# Shaping a nanobody against a helix-turn-helix protein

An aspartate stood out in the target site, its negative charge set on a helix between an arginine and a nonpolar patch of alanine and isoleucine. The target was a helix-turn-helix protein from Microbacteriaceae, possibly a single domain of it, and the binder was a 113-residue nanobody. No experiment lay behind this account: every structure and binding outcome was computed.

Target sequence: MTTTIRVGKFRDLGAIIKAVRESRGIRQEDLAEQLAMSRNYLQDLEKGKPTLYITRLFRAMNVLGITVSVTYTLKREIHPPAERPEAPEAIDRD

Starting nanobody: DVQLVESGGGLVQPGGSLRLSCAASESIAGIAILAWYRQGPGEQRELVAVIFSSGSTNYADSVKGRFTISRDNAKNMVYLLMSNLRPEDTAVYYCNRLAYRPWGQGTQVTVSS

Modelled complex:
Amino acid sequence: MTTTIRVGKFRDLGAIIKAVRESRGIRQEDLAEQLAMSRNYLQDLEKGKPTLYITRLFRAMNVLGITVSVTYTLKREIHPPAERPEAPEAIDRD
Amino acid sequence: DVQLVESGGGLVQPGGSLRLSCAASESIAGIAILAWYRQGPGEQRELVAVIFSSGSTNYADSVKGRFTISRDNAKNMVYLLMSNLRPEDTAVYYCNRLAYRPWGQGTQVTVSS
Repeated sequence: MTTTIRVGKFRDLGAIIKAVRESRGIRQEDLAEQLAMSRNYLQDLEKGKPTLYITRLFRAMNVLGITVSVTYTLKREIHPPAERPEAPEAIDRD
Repeated sequence: DVQLVESGGGLVQPGGSLRLSCAASESIAGIAILAWYRQGPGEQRELVAVIFSSGSTNYADSVKGRFTISRDNAKNMVYLLMSNLRPEDTAVYYCNRLAYRPWGQGTQVTVSS
């Protein structure tokens, strides 16, 4: 299922990231580890806490009437009972 | 786990209006994105409208200007106000968060044809 959503605020982009992560059954800590970032940093990203650079980027785009659209595929399934057991420790602290 | 129950569907004439309701079993204040979907006969389920916790909304092109999504965090409710209904709006309507969740039973909207 492909979905396109227009984003006028960086905060809403973070919300989409969270929604897509959750729809795929990926825990926040597991995604943070995959991306080589702290869980707190990923949490701030999903809450839409922008850096100054990002704030200025969105300001410039909004003033110029430039819109951003995000297209993503949402999996329609609900977590099948055993989908995650294979890899939980493979990516951890080891 | 938040359960979402849809209601307010019914039979309506073309050009008519309905308001769908979605009651949540727990607080929705922390849910960043809530949405209405629909599935017509023999069709895939499609996204109709989204509302972010920021208040931002998005609509499918087929319903822009006719449908309004809203959320009432105090009542744990999500609404879809549908105006100027058309036969092609006939579908089962579902409320859900964008995060993984089982689908509810939905609520049937039939625009007479």

Numbering is sequential along each chain and follows no antibody scheme. All replacements were in the nanobody, and each mutant was compared with the parent sequence, the best design up to that point.

At the outset, the nanobody's CDR1 residues Ala32 and Ile33 lay against the target helix. Its CDR2 spanned that helix and the strand carrying target Ile5 and Arg6, while Arg97 of CDR3 formed a salt bridge with target Glu22.

## The helix and its neighboring strand

Phe52→Lys was predicted to be severely damaging. This CDR2 phenylalanine had rested against target Ile5, Asp12, Ala15 and Ile16, and the mutant could not be placed reliably on the target. A flexible, charged chain was probably a poor substitute for a ring on this largely nonpolar surface, even with an aspartate nearby.

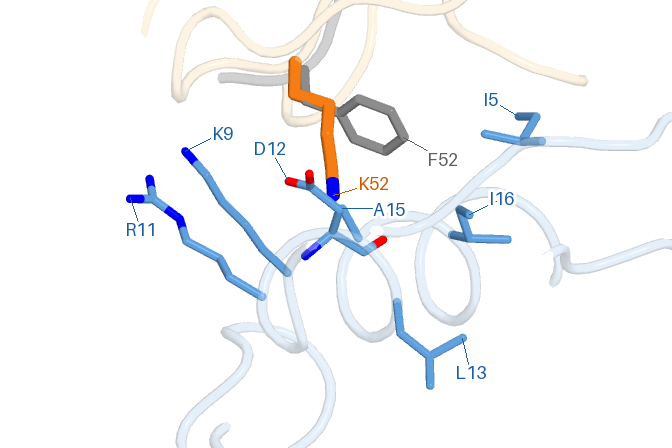
Phe52→Lys laid onto the parent pose near target Ile5, Asp12, Ala15 and Ile16, with the old side chain gray, the new one orange and target residues blue. Throughout, dashed lines are the polar contacts of just the one model drawn; the description keeps to bonds found in a majority of the models.

With Ala99→Gly in CDR3, computed binding went down. Alanine had grazed target Ala19 and Ser23, and glycine grazed Ser23 and Leu74. Nanobody Leu98 gained contact with Leu74, but the salt bridge from Arg97 to target Glu22 disappeared. Removing the methyl group may have loosened the loop.

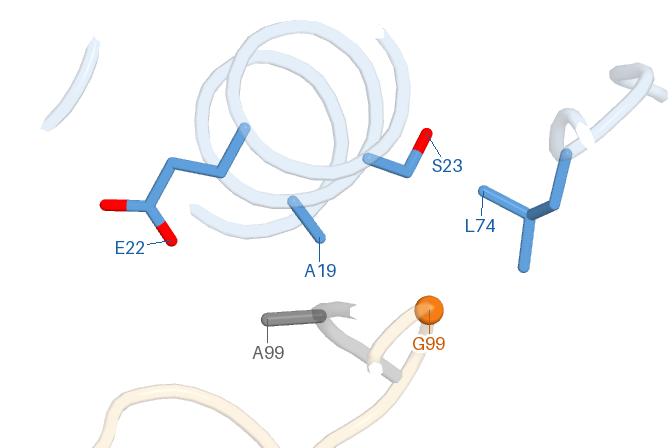
Ala99→Gly near target Ala19, Glu22, Ser23 and Leu74.

Ser54→Arg was computed to be unfavorable. This CDR2 serine had touched target Arg11 and hydrogen-bonded to Asp12. In a shifted complex, arginine still touched Arg11 but lost the hydrogen bond and brought two positive charges together, both plausible costs.

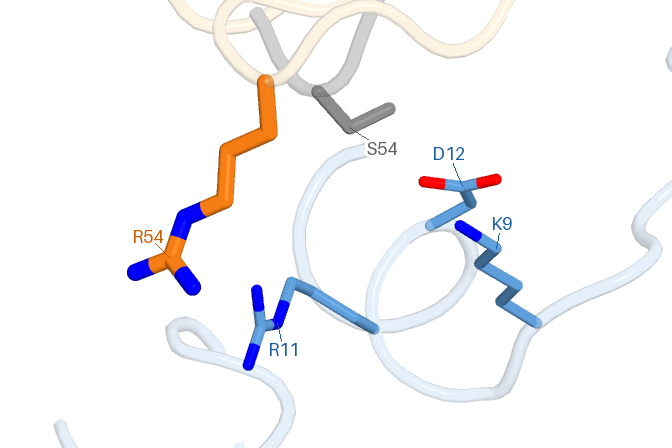
Ser54→Arg beside target Lys9, Arg11 and Asp12.

The Val50→Gly mutant underperformed in silico. Valine had supplied a nonpolar contact from CDR2 to target Ile5, whereas glycine made no lasting contact, presumably leaving the isoleucine less well covered.

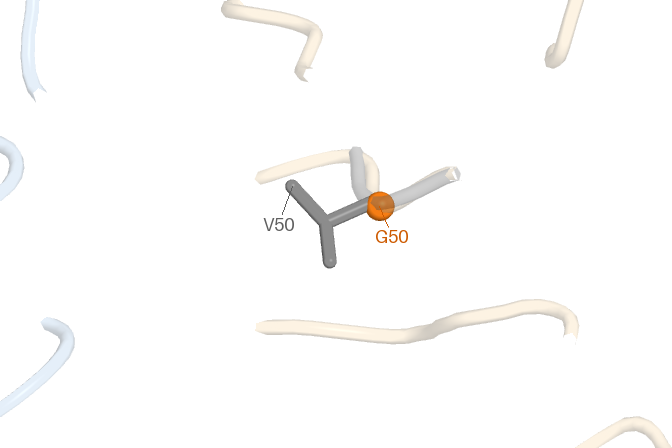
Val50→Gly with the parent nanobody laid onto the new pose and no target residue close enough to be drawn.

Together, Ile33→His and Phe52→Leu lowered computed binding. Ile33 had touched target Ala15 and Ile16; in the repositioned nanobody, histidine met Ala19, Tyr72 and Leu74 and hydrogen-bonded to Tyr72. Leu52 kept target Ile5, Ala15 and Ile16 but not Asp12. Nanobody Leu98 reached target Ser23, while Asn58 lost its hold on target Arg6. Neither replacement could be blamed alone.

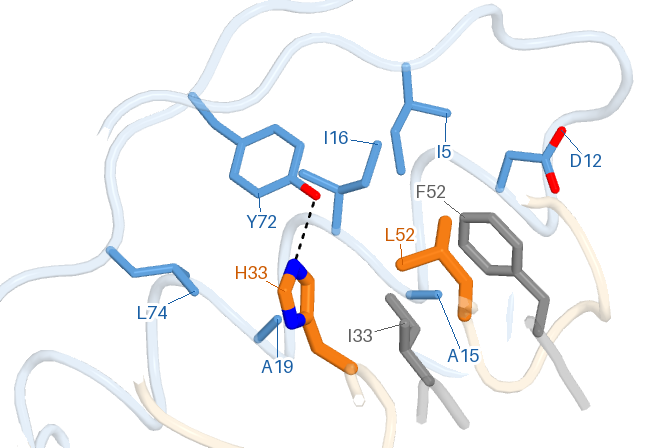
Ile33→His and Phe52→Leu among target Ile5, Asp12, Ala15, Ile16, Ala19, Tyr72 and Leu74.

Pairing Phe52→Leu with Ala99→Arg was computed to be strongly unfavorable. The mutant removed the ring from the nonpolar patch and put a long, charged chain where alanine had skimmed target Ala19 and Ser23. No dependable arrangement emerged, and the two effects could not be separated.

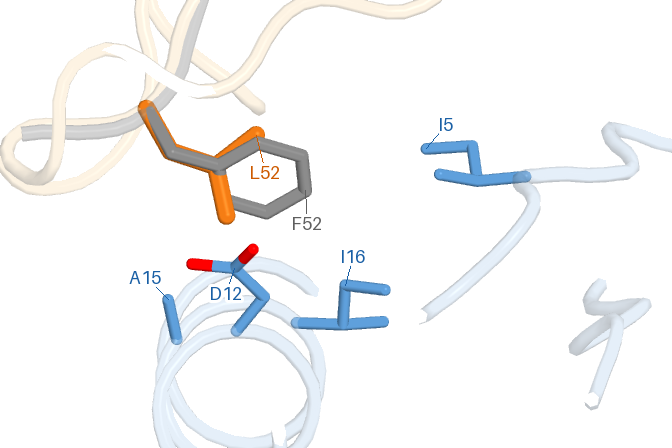
Phe52→Leu laid onto the parent pose near target Ile5, Asp12, Ala15 and Ile16.

Asn58→Asp was predicted to be tolerated, with essentially no change in binding. Both side chains at this CDR2 position lay against target Ile5 and Arg6 and hydrogen-bonded to the Arg6 backbone. Their similar shape and shared ability to accept a hydrogen bond probably made them interchangeable. The parent sequence kept asparagine.

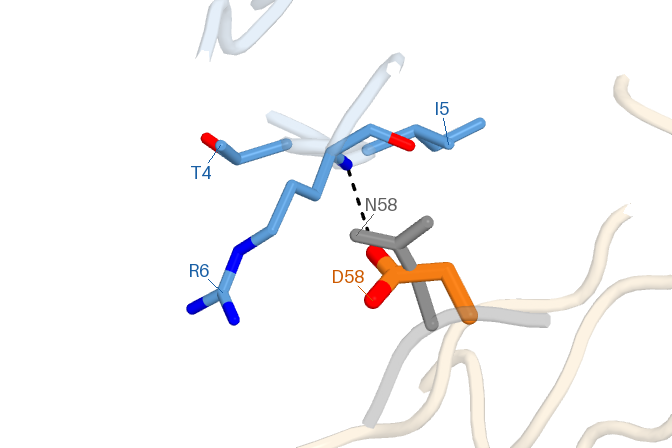
Asn58→Asp beside target Thr4, Ile5 and Arg6.

Phe52→His sent computed binding sharply down, and no trustworthy complex was obtained. Histidine retained a flat ring, but a smaller and more polar one, apparently ill suited to the surface that phenylalanine had covered around target Ile5 and Ile16.

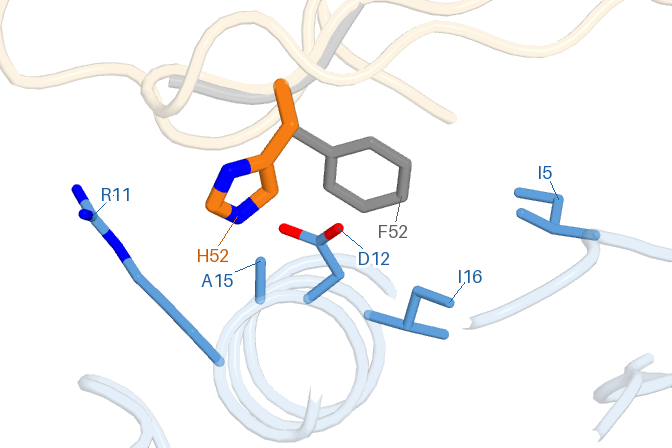
Phe52→His laid onto the parent pose near target Ile5, Arg11, Asp12, Ala15 and Ile16.

## CDR3 and the CDR2 contacts

The Pro102→Leu mutant outperformed its parent in silico and became the new parent sequence. Neither side chain at this CDR3 position made a persistent target contact, so direct interactions did not explain the gain. Releasing proline's backbone constraint may have let the loop settle differently. The nanobody did move: its Ala99 now lay against target Tyr72 and Leu74, and its Leu47 against Ile5.

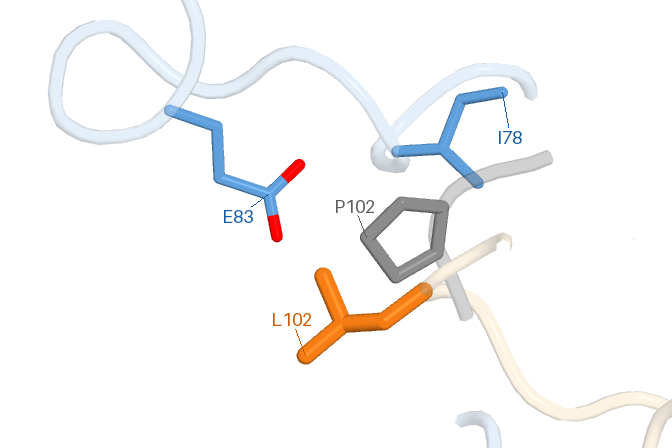
Pro102→Leu with target Ile78 and Glu83.

In this background, Ser54→Gly was predicted to be damaging. The complex rearranged, the hydrogen bond to target Asp12 vanished, and only a glancing contact with Arg11 remained. Since glycine added neither bulk nor charge, the result suggested that the serine hydroxyl itself mattered.

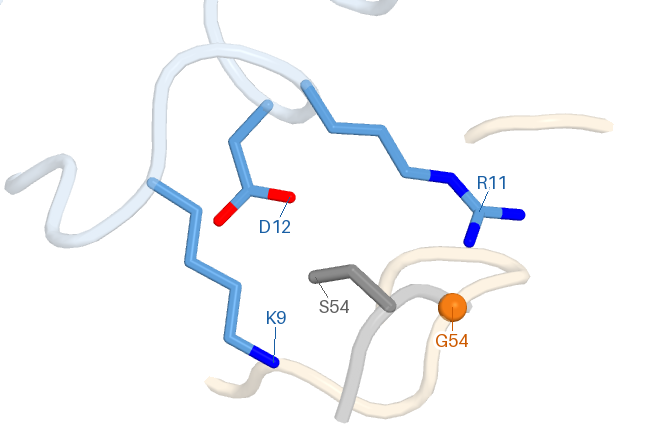
Ser54→Gly beside target Lys9, Arg11 and Asp12.

Ala99→Gly, applied to the new parent sequence, reduced computed binding. Alanine's contacts with target Tyr72 and Leu74 gave way to faint ones with Ser23 and Leu74. As the nanobody moved, its Ala32 gained target Ala15 and its Leu47 lost target Ile5. In both backgrounds, position 99 seemed to benefit from having a side chain.

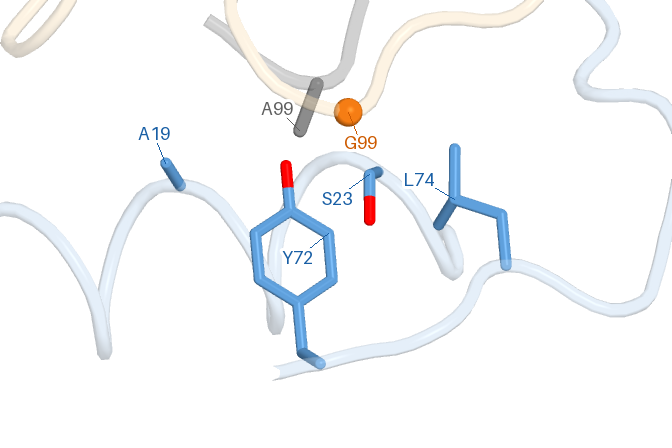
Ala99→Gly near target Ala19, Ser23, Tyr72 and Leu74.

The double mutant Phe52→Leu with Leu102→Asn underperformed by a wide margin in silico. Phenylalanine had touched target Ile5, Asp12 and Ile16, but leucine retained only Asp12, and position 102 still made no regular contact. The nanobody slid, bringing its Ala32, Ile33 and Tyr100 against target Ala15, Ala19 and Glu22, respectively. Its Leu47 left target Ile5, and its Lys64 moved away from the like-charged Arg6. Lost nonpolar contact was a plausible cause, although either replacement could have contributed.

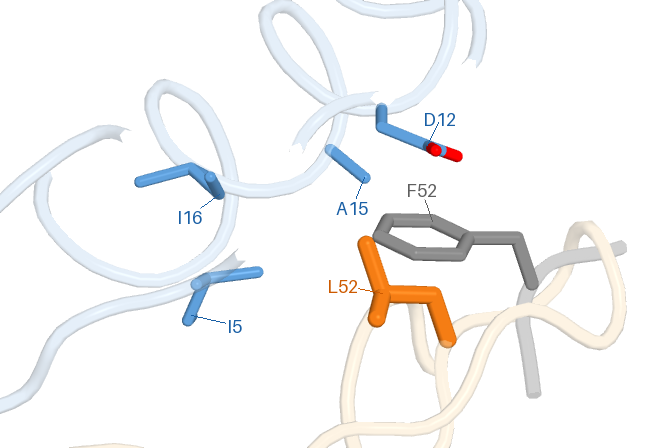
Phe52→Leu near target Ile5, Asp12, Ala15 and Ile16.

Asn58→Lys was predicted to be highly damaging. Lysine merely brushed target residues Ile5 through Gly8 and lost the hydrogen bond to the Arg6 backbone, while nanobody Ala32 met target Ala15 in the altered complex. Unlike asparagine and aspartate, lysine offered no short hydrogen-bond acceptor, which probably explained the contrast.

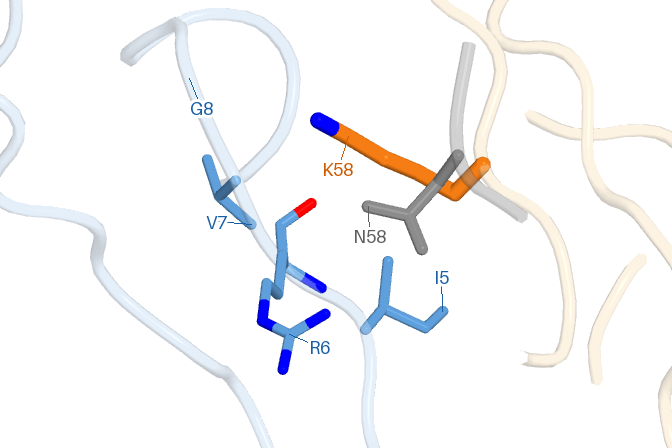
Asn58→Lys along target Ile5, Arg6, Val7 and Gly8.

Ala99→His was computed to be favorable and was carried into the parent sequence. Histidine preserved alanine's contacts with target Tyr72 and Leu74, reached Thr3 and added a hydrogen bond to Tyr72. A polar ring appeared well matched to this mixture of hydroxyl groups and nonpolar surface. With the accompanying movement, the backbone of nanobody Ser54 hydrogen-bonded to target Lys9, while nanobody Leu47 and Leu98 left target Ile5.

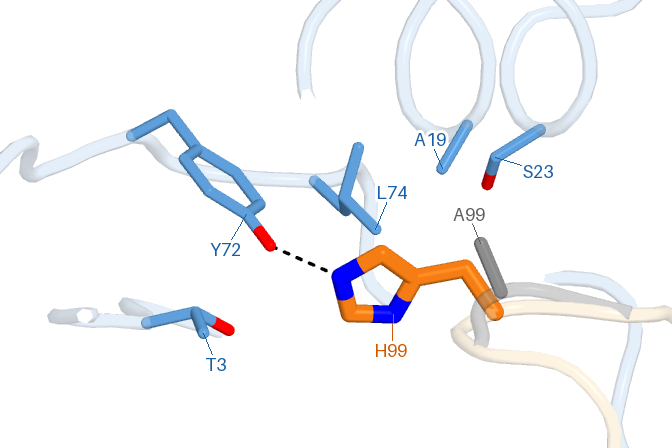
Ala99→His with the parent nanobody laid onto the new pose, near target Thr3, Ala19, Ser23, Tyr72 and Leu74.

## Around the target's Asp12

Computed binding fell steeply when Ser54→Asp was combined with Tyr100→Trp. Asp54 formed a salt bridge with target Lys9 but placed its negative charge near Asp12. Serine's links to target Lys9, Arg11 and Asp12 were lost, as was the hydrogen bond from nanobody Ser56 to Asp12. In CDR3, Trp100 grazed target Glu22 where tyrosine had made no stable contact, and Arg97 regained its salt bridge to Glu22 in the shifted complex. Disruption around Asp12 seemed the likelier cost, though neither replacement was isolated.

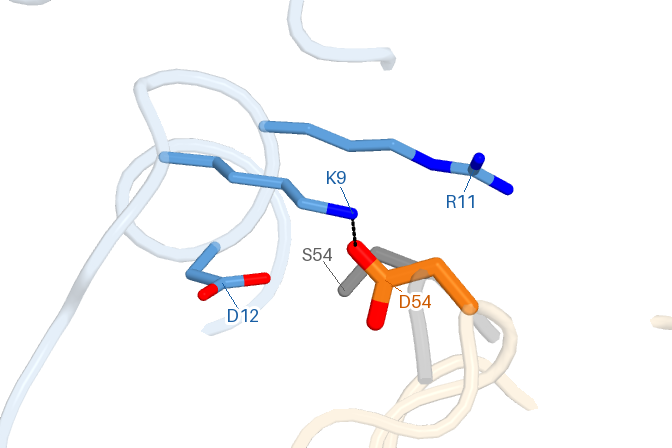
Ser54→Asp beside target Lys9, Arg11 and Asp12.

Phe52→Ile underperformed the parent sequence in silico. Isoleucine touched only target Asp12, giving up Ile5, Ala15 and Ile16. The displaced nanobody gained a backbone hydrogen bond from Gly30 to target Lys18, contact between Ala32 and target Ala15, and the salt bridge from Arg97 to target Glu22. These did not compensate, suggesting that position 52 needed the ring's breadth as well as nonpolar character.

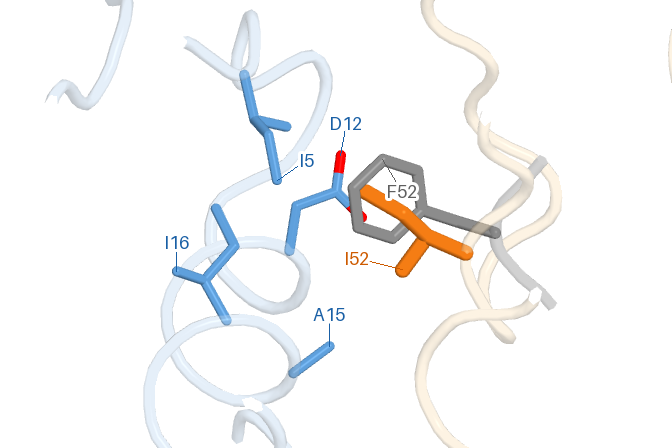
Phe52→Ile near target Ile5, Asp12, Ala15 and Ile16.

For Phe52→Tyr, computed binding went down. Tyrosine kept target Asp12 and Ile16 and hydrogen-bonded to the Arg6 backbone, but lost Ile5 and Ala15 as the complex adjusted. Accommodating the hydroxyl may have drawn the ring off its nonpolar seat.

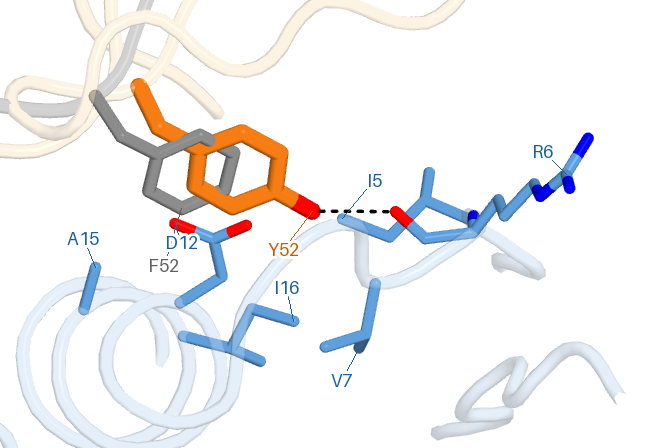
Phe52→Tyr among target Ile5, Arg6, Val7, Asp12, Ala15 and Ile16.

Ile33→Phe was computed to be very unfavorable. Phenylalanine retained isoleucine's contacts with target Ala15 and Ile16 and added Ala19, so the contacts alone did not account for the loss. The nanobody shifted, perhaps because the ring was too bulky for that space against the helix.

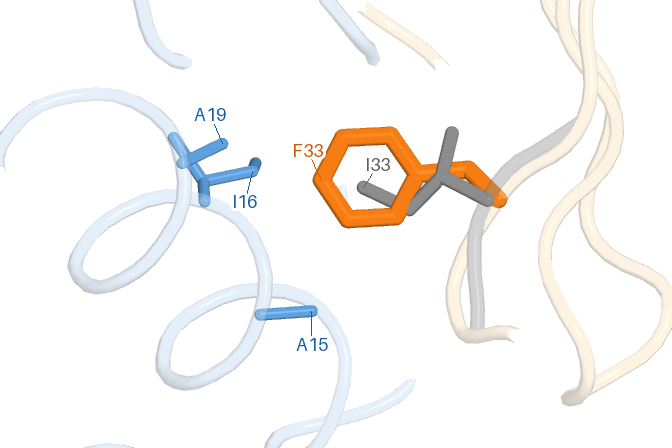
Ile33→Phe with the parent nanobody laid onto the new pose, beside target Ala15, Ile16 and Ala19.

The combination of Ser56→Thr and Tyr100→Arg was predicted to be advantageous, and both replacements were kept. Threonine preserved serine's hydrogen bond to target Asp12 and added contact with Val7, plausibly through its extra methyl group. Arg100, like tyrosine, had no consistent target partner. Nanobody Ser54 now rested against target Lys9 instead of hydrogen-bonding to it through the backbone. Threonine offered the more visible explanation, but the gain belonged to the pair.

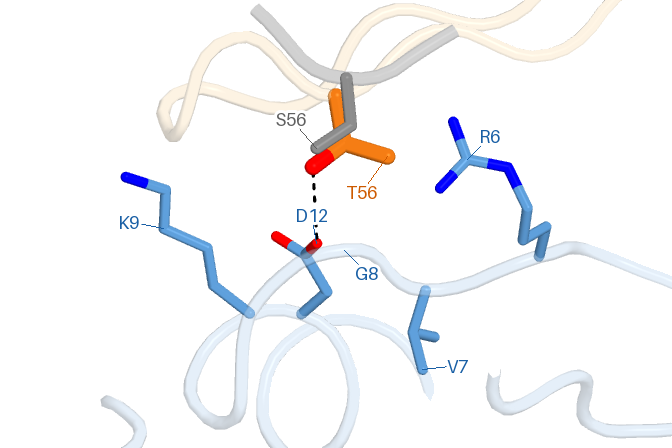
Ser56→Thr near target Arg6, Val7, Gly8, Lys9 and Asp12.

## The whole interface

The best design carried Ser56→Thr, Ala99→His, Tyr100→Arg and Pro102→Leu. Its predicted binding was far better than that of the starting nanobody, and its interface was modelled with confidence.

Final nanobody: DVQLVESGGGLVQPGGSLRLSCAASESIAGIAILAWYRQGPGEQRELVAVIFSSGTTNYADSVKGRFTISRDNAKNMVYLLMSNLRPEDTAVYYCNRLHRRLWGQGTQVTVSS

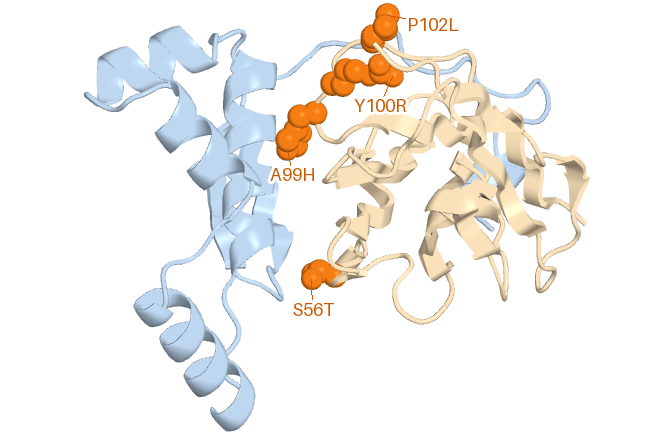
The final complex, with the target pale blue, the nanobody pale orange and the side chains that differ from the start shown as orange spheres.

In this model, the nanobody's Arg101 touched target Glu77, and its framework residues Gln39, Pro41, Gln44, Arg45 and Trp103 met the target loop between His79 and Pro85. None of these positions was varied, so their importance remained untested.

At the center, the predictions favored phenylalanine at nanobody position 52, covering target Ile5, Asp12, Ala15 and Ile16, with isoleucine at 33 against the helix and valine rather than glycine at 50. They favored small hydroxyl side chains at 54 and 56 to hydrogen-bond to target Asp12, and a short acceptor, asparagine or aspartate, at 58 for the target Arg6 backbone. In CDR3, they favored histidine at 99 against target Tyr72 and Leu74, and leucine over proline at 102, apparently for indirect reasons.

The predictions argued against every substitute tried for Phe52, a bulky ring at 33, lysine at 58 and glycine at 54 or 99. Charge at 54, close to both target Arg11 and Asp12, also looked best avoided. Extra contacts, even salt bridges, did not rescue computed binding in mutants that gave up the central nonpolar fit or the hydrogen bonds to Asp12.